The surface covered by this nanobody lay on a DUF7848 domain-containing protein from Streptomyces. It was made of strands and adjoining loops, with exposed methionine, valine and phenylalanine side chains set among acidic and small polar ones.

Target sequence: MMAITKIWRFADWVLKLETSNSRPMYEMECVSCDATSGVAEEPTGPQDWALKHAGRTQHTLFRALHTCFFHAVPKTVRE

Starting nanobody: DVQLQASGGGSVQAGGSLRLSCVASQNISSFLLLGWYRQVPGSQRERVALILNERIIYAGSVEGRFTISRDNAKNSIYLQMNNLKPEDSAVYYCRASNNVNYWGQGTQVTVSS

Structure prediction before any mutation:
Amino acid sequence: MMAITKIWRFADWVLKLETSNSRPMYEMECVSCDATSGVAEEPTGPQDWALKHAGRTQHTLFRALHTCFFHAVPKTVRE
Amino acid sequence: DVQLQASGGGSVQAGGSLRLSCVASQNISSFLLLGWYRQVPGSQRERVALILNERIIYAGSVEGRFTISRDNAKNSIYLQMNNLKPEDSAVYYCRASNNVNYWGQGTQVTVSS
């Protein structure tokens, strides 16, 4: 096996989604005030919260937060 | 409802340490997010340290100096703050969230130079 010093092989990394310690999570934040939907495992609850918040307050702009984690791991070249 | 009680704040000289505690009125193992935030008057509340399921995230300004932890048996979340700086002065709030938000009442941290 050739040594891993072949520098043109730097693109041999992969991103692997972490599923063992965390799952994707969703939240909506109103940019006009300190209100948030709370953190959920599905996007629909936060989205429904945002629509209700807009109806109550007339605040219409929200930051959508989607949190997940990836590990960058090298691909090992085997013969 | 879940109630969060924050404590451990106080005044300390720069370079000193404090440990914040946050006790929940019920089991904390079901929350998707547990964390500490801080706020200086006139500014938005900012993230300090979060536990997202099993993953821990720190703000860059505190990484290496602060440590968040949890004790599920005591329904408690902690923030160990070492090498404190005057810019760490703020009201610190704990948070727990799963579909709804629960916030502690805040505990003041004051770091003098």

Every structure and outcome here came from a computer's prediction of the interface, and none from a measurement. Residues are numbered sequentially along each chain, without an antibody numbering scheme. Each round changed the parent, meaning the best design up to that point, and was judged against it.

When N101→Y was put into the binder, predicted affinity fell steeply. In CDR3, the asparagine had hydrogen-bonded to target T36, including its backbone, whereas the tyrosine variant could not be placed reliably on the target. A large ring was probably a poor substitute for a short amide reaching into that loop.

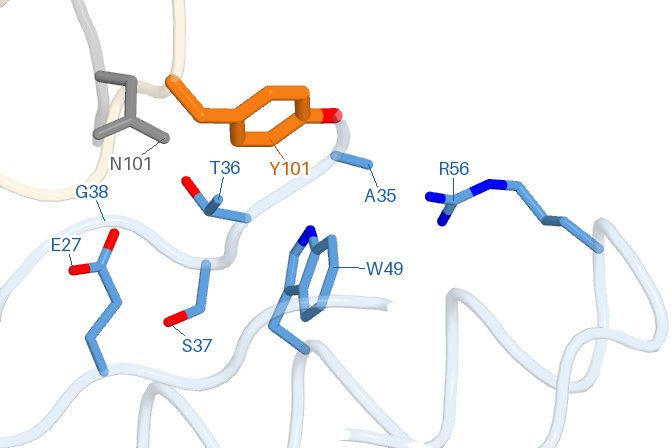
N101→Y near target T36, S37 and G38, with the old side chain gray, the new one orange and target residues blue. In every panel, a dashed line is a polar contact in that particular model; the discussion ignores those that don't recur across predictions.

The second round brought L33→N, in CDR1. Relative to the parent, computed affinity was lowered. Both side chains lay against target V39, but a polar amide gains less than leucine from covering a valine and is costlier to take out of water, which may explain the loss.

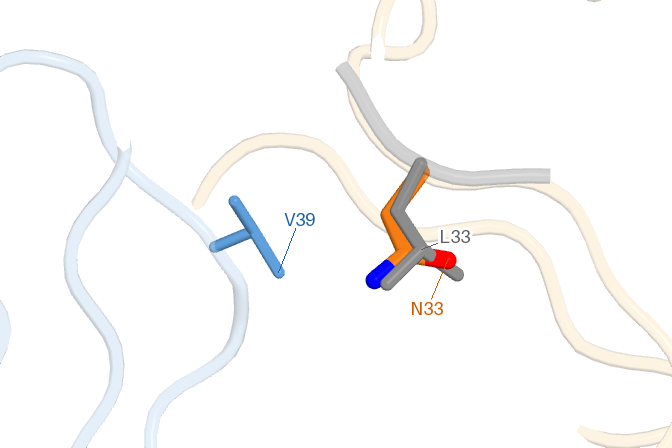
L33→N beside target V39.

What R55→H did to modelled binding was strengthen it. This CDR2 arginine had rested against target E18 and F69, with a salt bridge to E18 and a hydrogen bond to target H71. Histidine gave up both links but hydrogen-bonded to E18 and still touched both neighbors. Elsewhere, binder Q44 met target D34 and binder N53 met target M25. A compact ring may have seated better than a long, flexible chain. This variant became the parent.

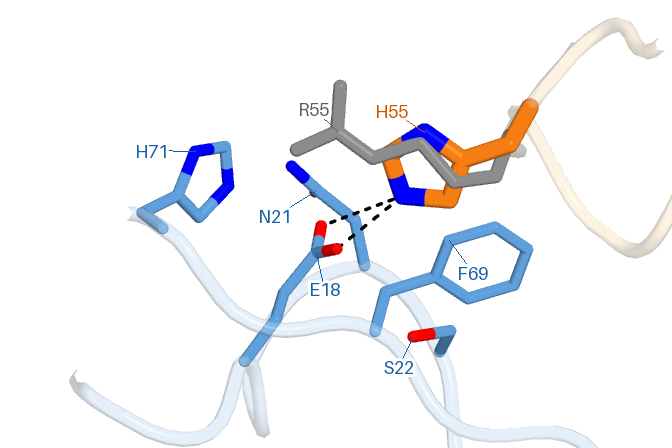
R55→H among target E18, F69 and H71.

The N99→D variant looked, in prediction, like neither a better nor a worse binder than the parent. Both residues bonded backbone to backbone with target V39, an interaction that asks little of this CDR3 side chain. Binder R95 gained a hydrogen bond to the backbone of target S37 without evident benefit, and the change was not kept.

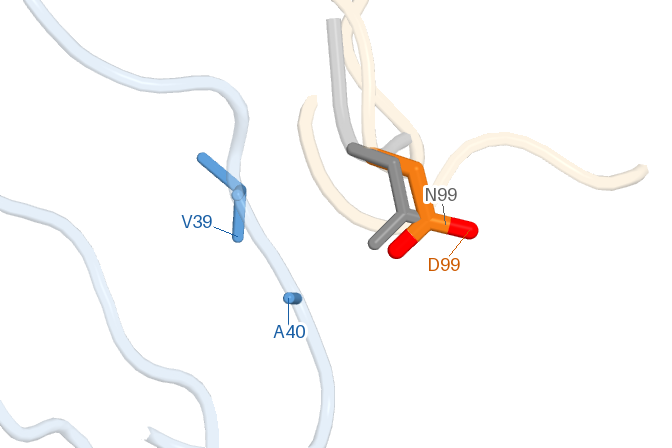
N99→D beside target V39 and A40.

The binder was next changed by N98→R/N99→E, both in CDR3. What followed for predicted binding was enhancement. N98 had only grazed target V39, while arginine formed a salt bridge with target E41. E99 kept the backbone bond to V39 and also leaned on target A40, and binder R95 and N101 gained hydrogen bonds to the backbone of target S37. The new charge pair was a plausible cause, but neither change was tested alone. Both were carried forward into the new parent.

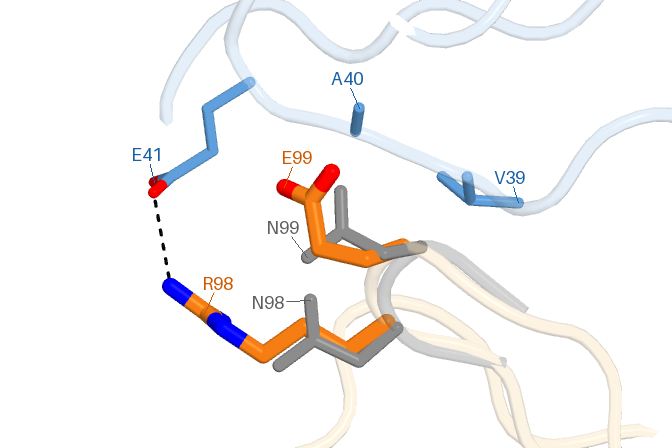
N98→R/N99→E along target V39, A40 and E41.

With L52→I in the binder, computed affinity fell. In CDR2, either isomer lay against target M25 and F69, although with isoleucine binder R95 lost a hydrogen bond to target T36. Branching closer to the backbone may have altered the fit over this hydrophobic patch, but the local contacts did not reveal how.

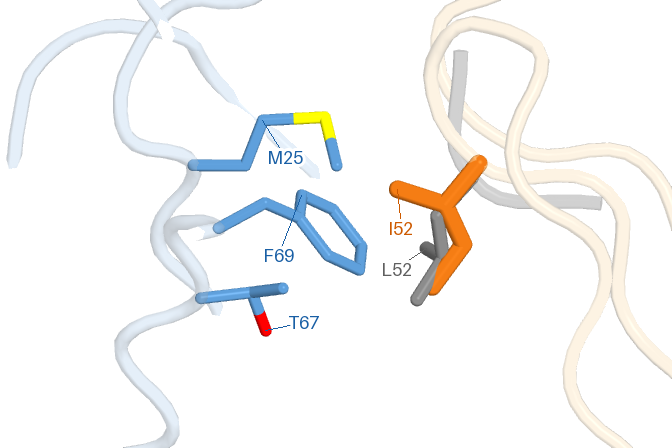
L52→I facing target M25, T67 and F69.

Then came L32→W, in CDR1, and predicted affinity was greatly lowered relative to the parent. Leucine had covered target V39, A40 and E41. Tryptophan covered these and reached target M25 too, but the salt bridge from binder R98 to E41 disappeared. The bulky indole probably crowded that pairing, so touching more of the target brought no advantage.

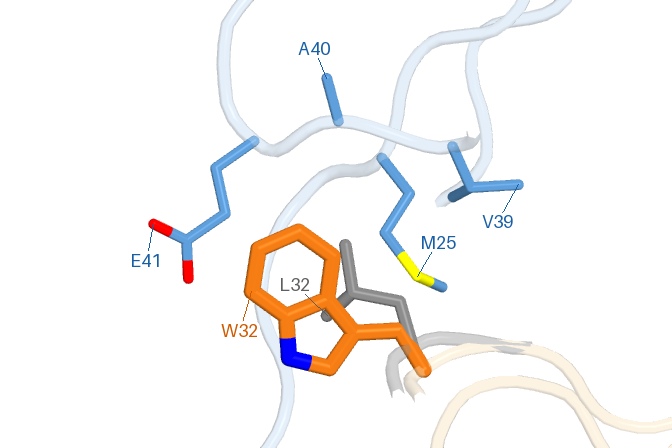
L32→W against target M25, V39, A40 and E41.

The effect of R95→H on modelled binding was to weaken it severely. From CDR3, arginine had made a salt bridge with target E27 and hydrogen bonds to target T36 and the S37 backbone. Histidine, shorter and mostly uncharged, held no lasting contact. The binder's framework also let go: Q39 from target D34, Q44 from the target C33 backbone, and R47 from target E29. A new bond from binder N53 to the target R23 backbone did not compensate. The arginine appeared to steady much of the interface.

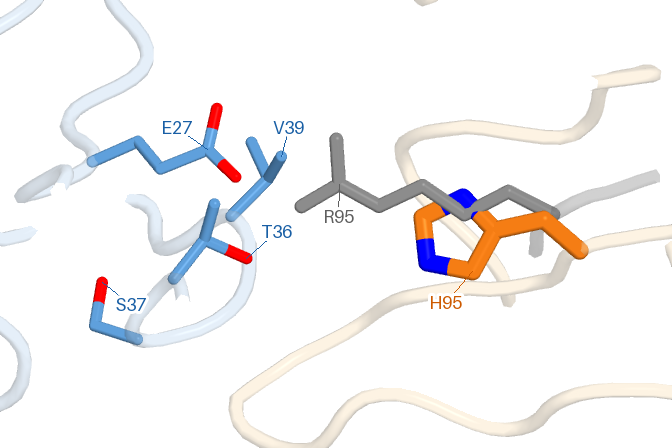
R95→H near target E27, T36 and S37.

The N53→I variant was predicted to bind about as well as the parent. Asparagine in this CDR2 position had touched target S22 and M25; isoleucine added target R23, and binder L32 gained contact with M25. A little more nonpolar contact was apparently not enough to matter, and the parent stayed.

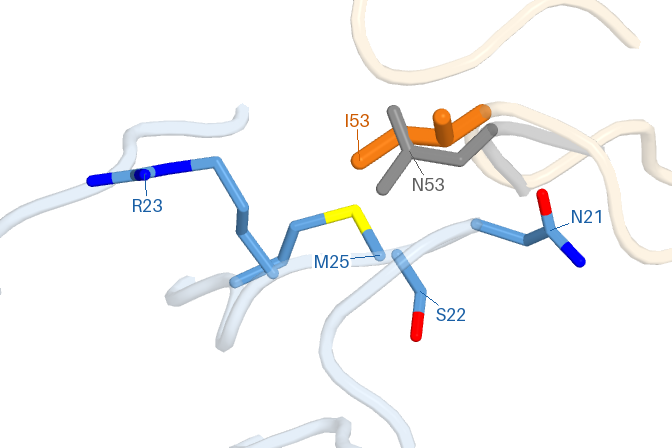
N53→I beside target S22, R23 and M25.

The next change was S97→Y, and what followed for computed binding was severe impairment. This CDR3 serine had nestled against target V39 and hydrogen-bonded to its backbone. With tyrosine, no trustworthy complex emerged. A serine that close to the target's main chain probably left no room for a ring.

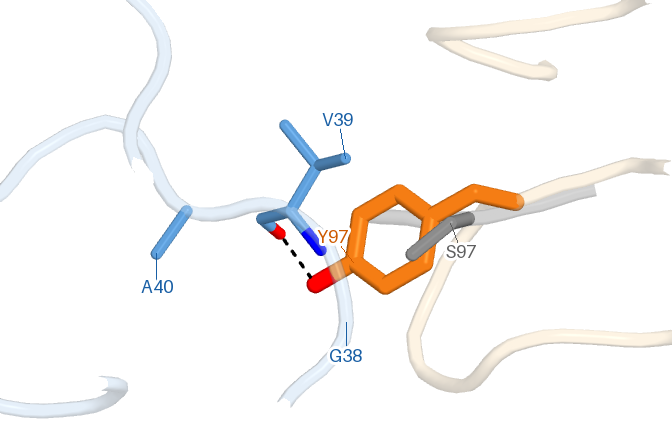
S97→Y next to target G38, V39 and A40.

When R95→T was put into the binder, predicted affinity dropped sharply. Threonine maintained none of arginine's links to target E27, T36 and S37. Binder Q44 and N101 also lost their hydrogen bonds to the backbone of target C33 and S37, respectively. Together with the histidine result, this suggested that polarity could not replace arginine's reach and charge.

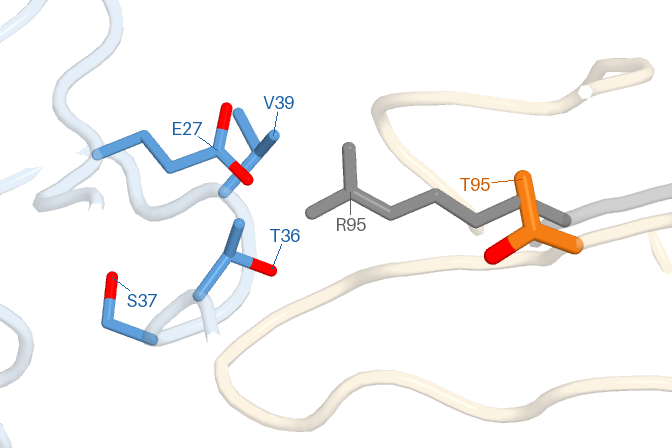
R95→T near target E27, T36 and S37.

The following round combined L33→Y/L52→G, and expected affinity ended far below the parent's. The leucines had covered target V39 and the target M25 and F69 patch, respectively, and the variant found no dependable placement. One change added bulk and the other removed a side chain altogether. Either could have spoiled the hydrophobic fit.

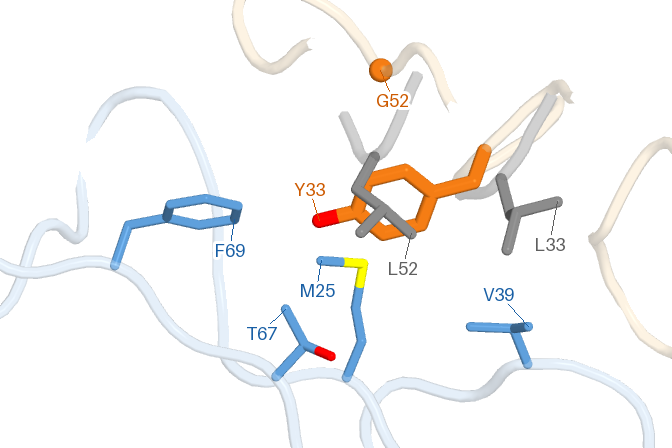
L33→Y/L52→G, laid onto the parent's pose, with target M25, V39 and F69.

What L33→F did to predicted binding was weaken it. Phenylalanine touched target V39 as leucine had, but neighboring binder L32 lost its own contact with that valine. Since asparagine had also done worse here, the site seemed to favor leucine's size and shape as well as its hydrophobicity.

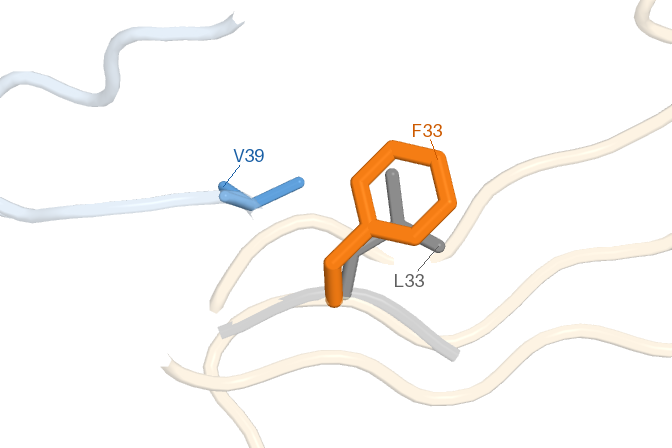
L33→F against target V39.

The H55→L/R98→W variant looked, by computation, like a far worse binder than the parent, and its position on the target was uncertain. Leucine could not repeat histidine's hydrogen bond to target E18, nor tryptophan the salt bridge from arginine to target E41. The two changes came together, so the blame could not be assigned to either.

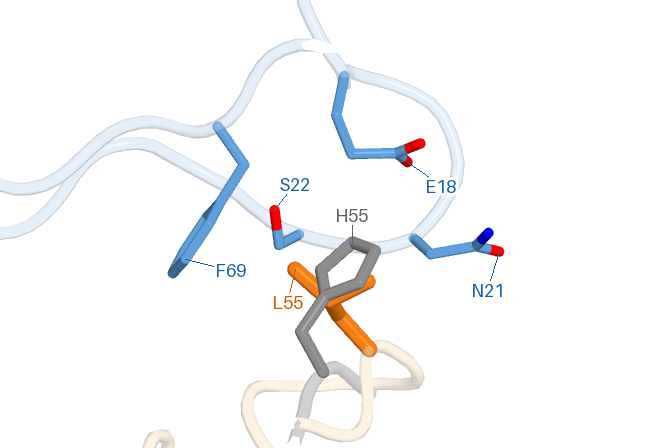
The H55→L part of the pair, near target E18, S22 and F69.

The binder was then changed by R95→D/S97→N, with heavy impairment of predicted binding and no well-defined complex. Aspartate put a negative charge where arginine had paired with target E27, and asparagine enlarged the serine that had bonded to the target V39 backbone. Earlier losses at position 95 suggested that the first change could have sufficed, leaving the share of the second unknown.

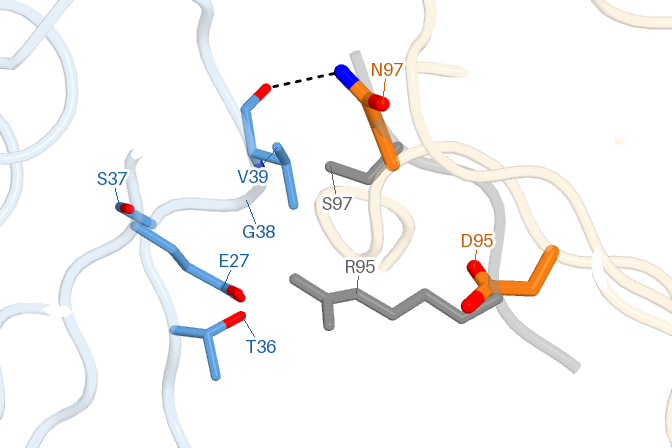
R95→D/S97→N facing target E27, T36, S37 and V39.

On introducing H55→F, computed affinity held. Phenylalanine lacked the hydrogen bond to target E18 but still lay against E18 and target F69, and it extended to target N21 and S22. Binder N53 also gained a hydrogen bond to S22. These additions may have offset the loss, suggesting that a well-seated ring mattered more than that one bond. The parent kept histidine.

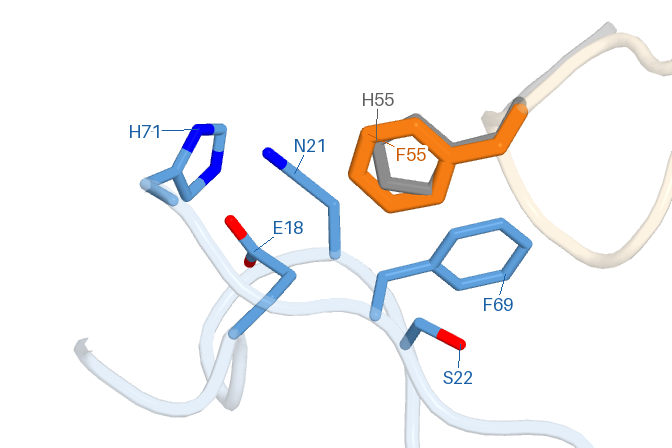
H55→F among target E18, N21, S22 and F69.

Next was N53→Y. Relative to the parent, predicted affinity was raised. Where asparagine had touched target S22 and M25, tyrosine also covered target R23 and hydrogen-bonded to target E41. Isoleucine had reached the same three residues without benefit, so the broader ring, its hydroxyl's bond to E41, or both probably made the difference. This variant became the parent.

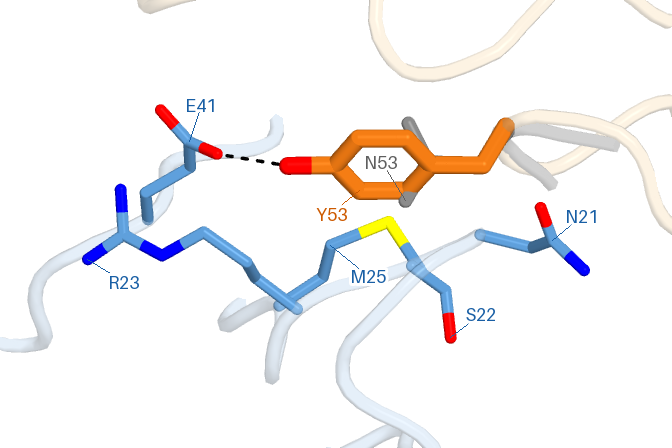
N53→Y with target S22, R23, M25 and E41.

What Y53→G did to modelled binding was weaken it. Glycine merely brushed target N21 and M25, giving up tyrosine's broad contact and its bond to target E41. Binder E54 gained a backbone bond with N21, while binder Q44 lost one to the target V31 backbone. The loss supported the idea that the tyrosine side chain was doing useful work.

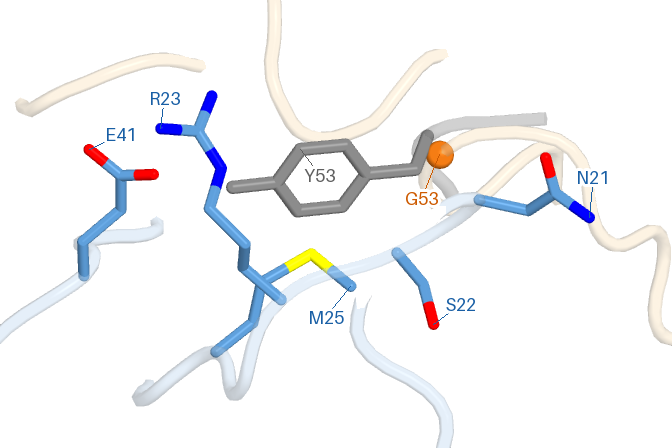
Y53→G near target N21, S22, R23, M25 and E41.

The L33→F/E54→D variant was predicted to be a worse binder than the parent. Phenylalanine again touched target V39 in leucine's place, and in CDR2 the shorter aspartate scarcely reached target N21, against which glutamate had rested. L33→F had already been unfavorable alone, so the cost of E54→D, if any, remained unclear.

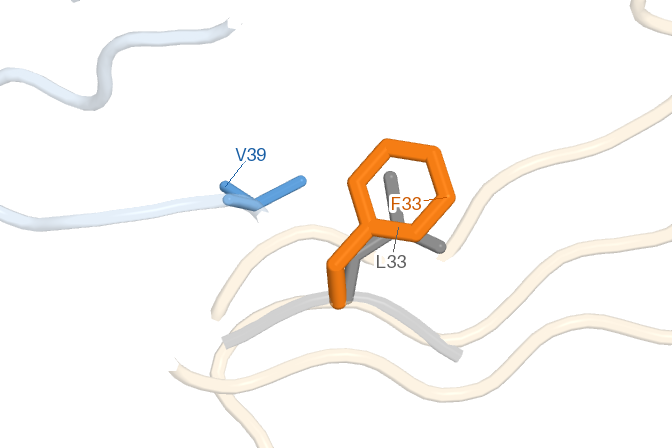
The L33→F part of the pair, beside target V39.

The best design overall carried N53→Y/R55→H/N98→R/N99→E. It was predicted to bind far better than the starting nanobody, although its modelled interface was only moderately certain.

Final sequence: DVQLQASGGGSVQAGGSLRLSCVASQNISSFLLLGWYRQVPGSQRERVALILYEHIIYAGSVEGRFTISRDNAKNSIYLQMNNLKPEDSAVYYCRASREVNYWGQGTQVTVSS

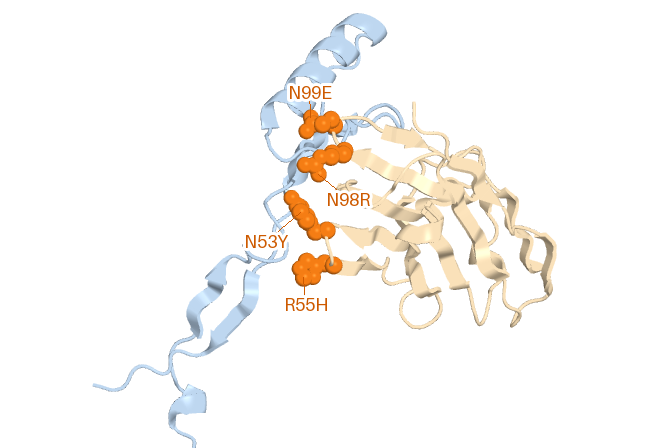
The final complex, with the target pale blue, the binder pale orange and the side chains that differ from the start as orange spheres.

On this target, the predictions favored a polar CDR3 fitted closely to the loop running from target T36 to E41. They favored arginine at binder position 95, reaching target E27, T36 and S37, with a small serine at 97 and an asparagine at 101 bonding to the target backbone. Binder R98, paired with target E41, was favored in company with E99, which bonded through its backbone. Framework residues Q39, Q44, R45 and R47 added polar contacts between target E29 and D34, but were never varied.

For the hydrophobic surface, the predictions favored leucines at binder positions 32 and 33 over target V39, and at 52 over target M25 and F69. Position 53 did best with tyrosine, spanning target S22, R23 and M25 and bonding to E41. Position 55 suited a ring, histidine or phenylalanine, beside target E18 and F69. The changes to avoid, by these predictions, were replacing binder R95, putting large rings at 32, 33, 97 or 101, making 33 polar, shifting the branch at 52, and stripping the side chain from 53.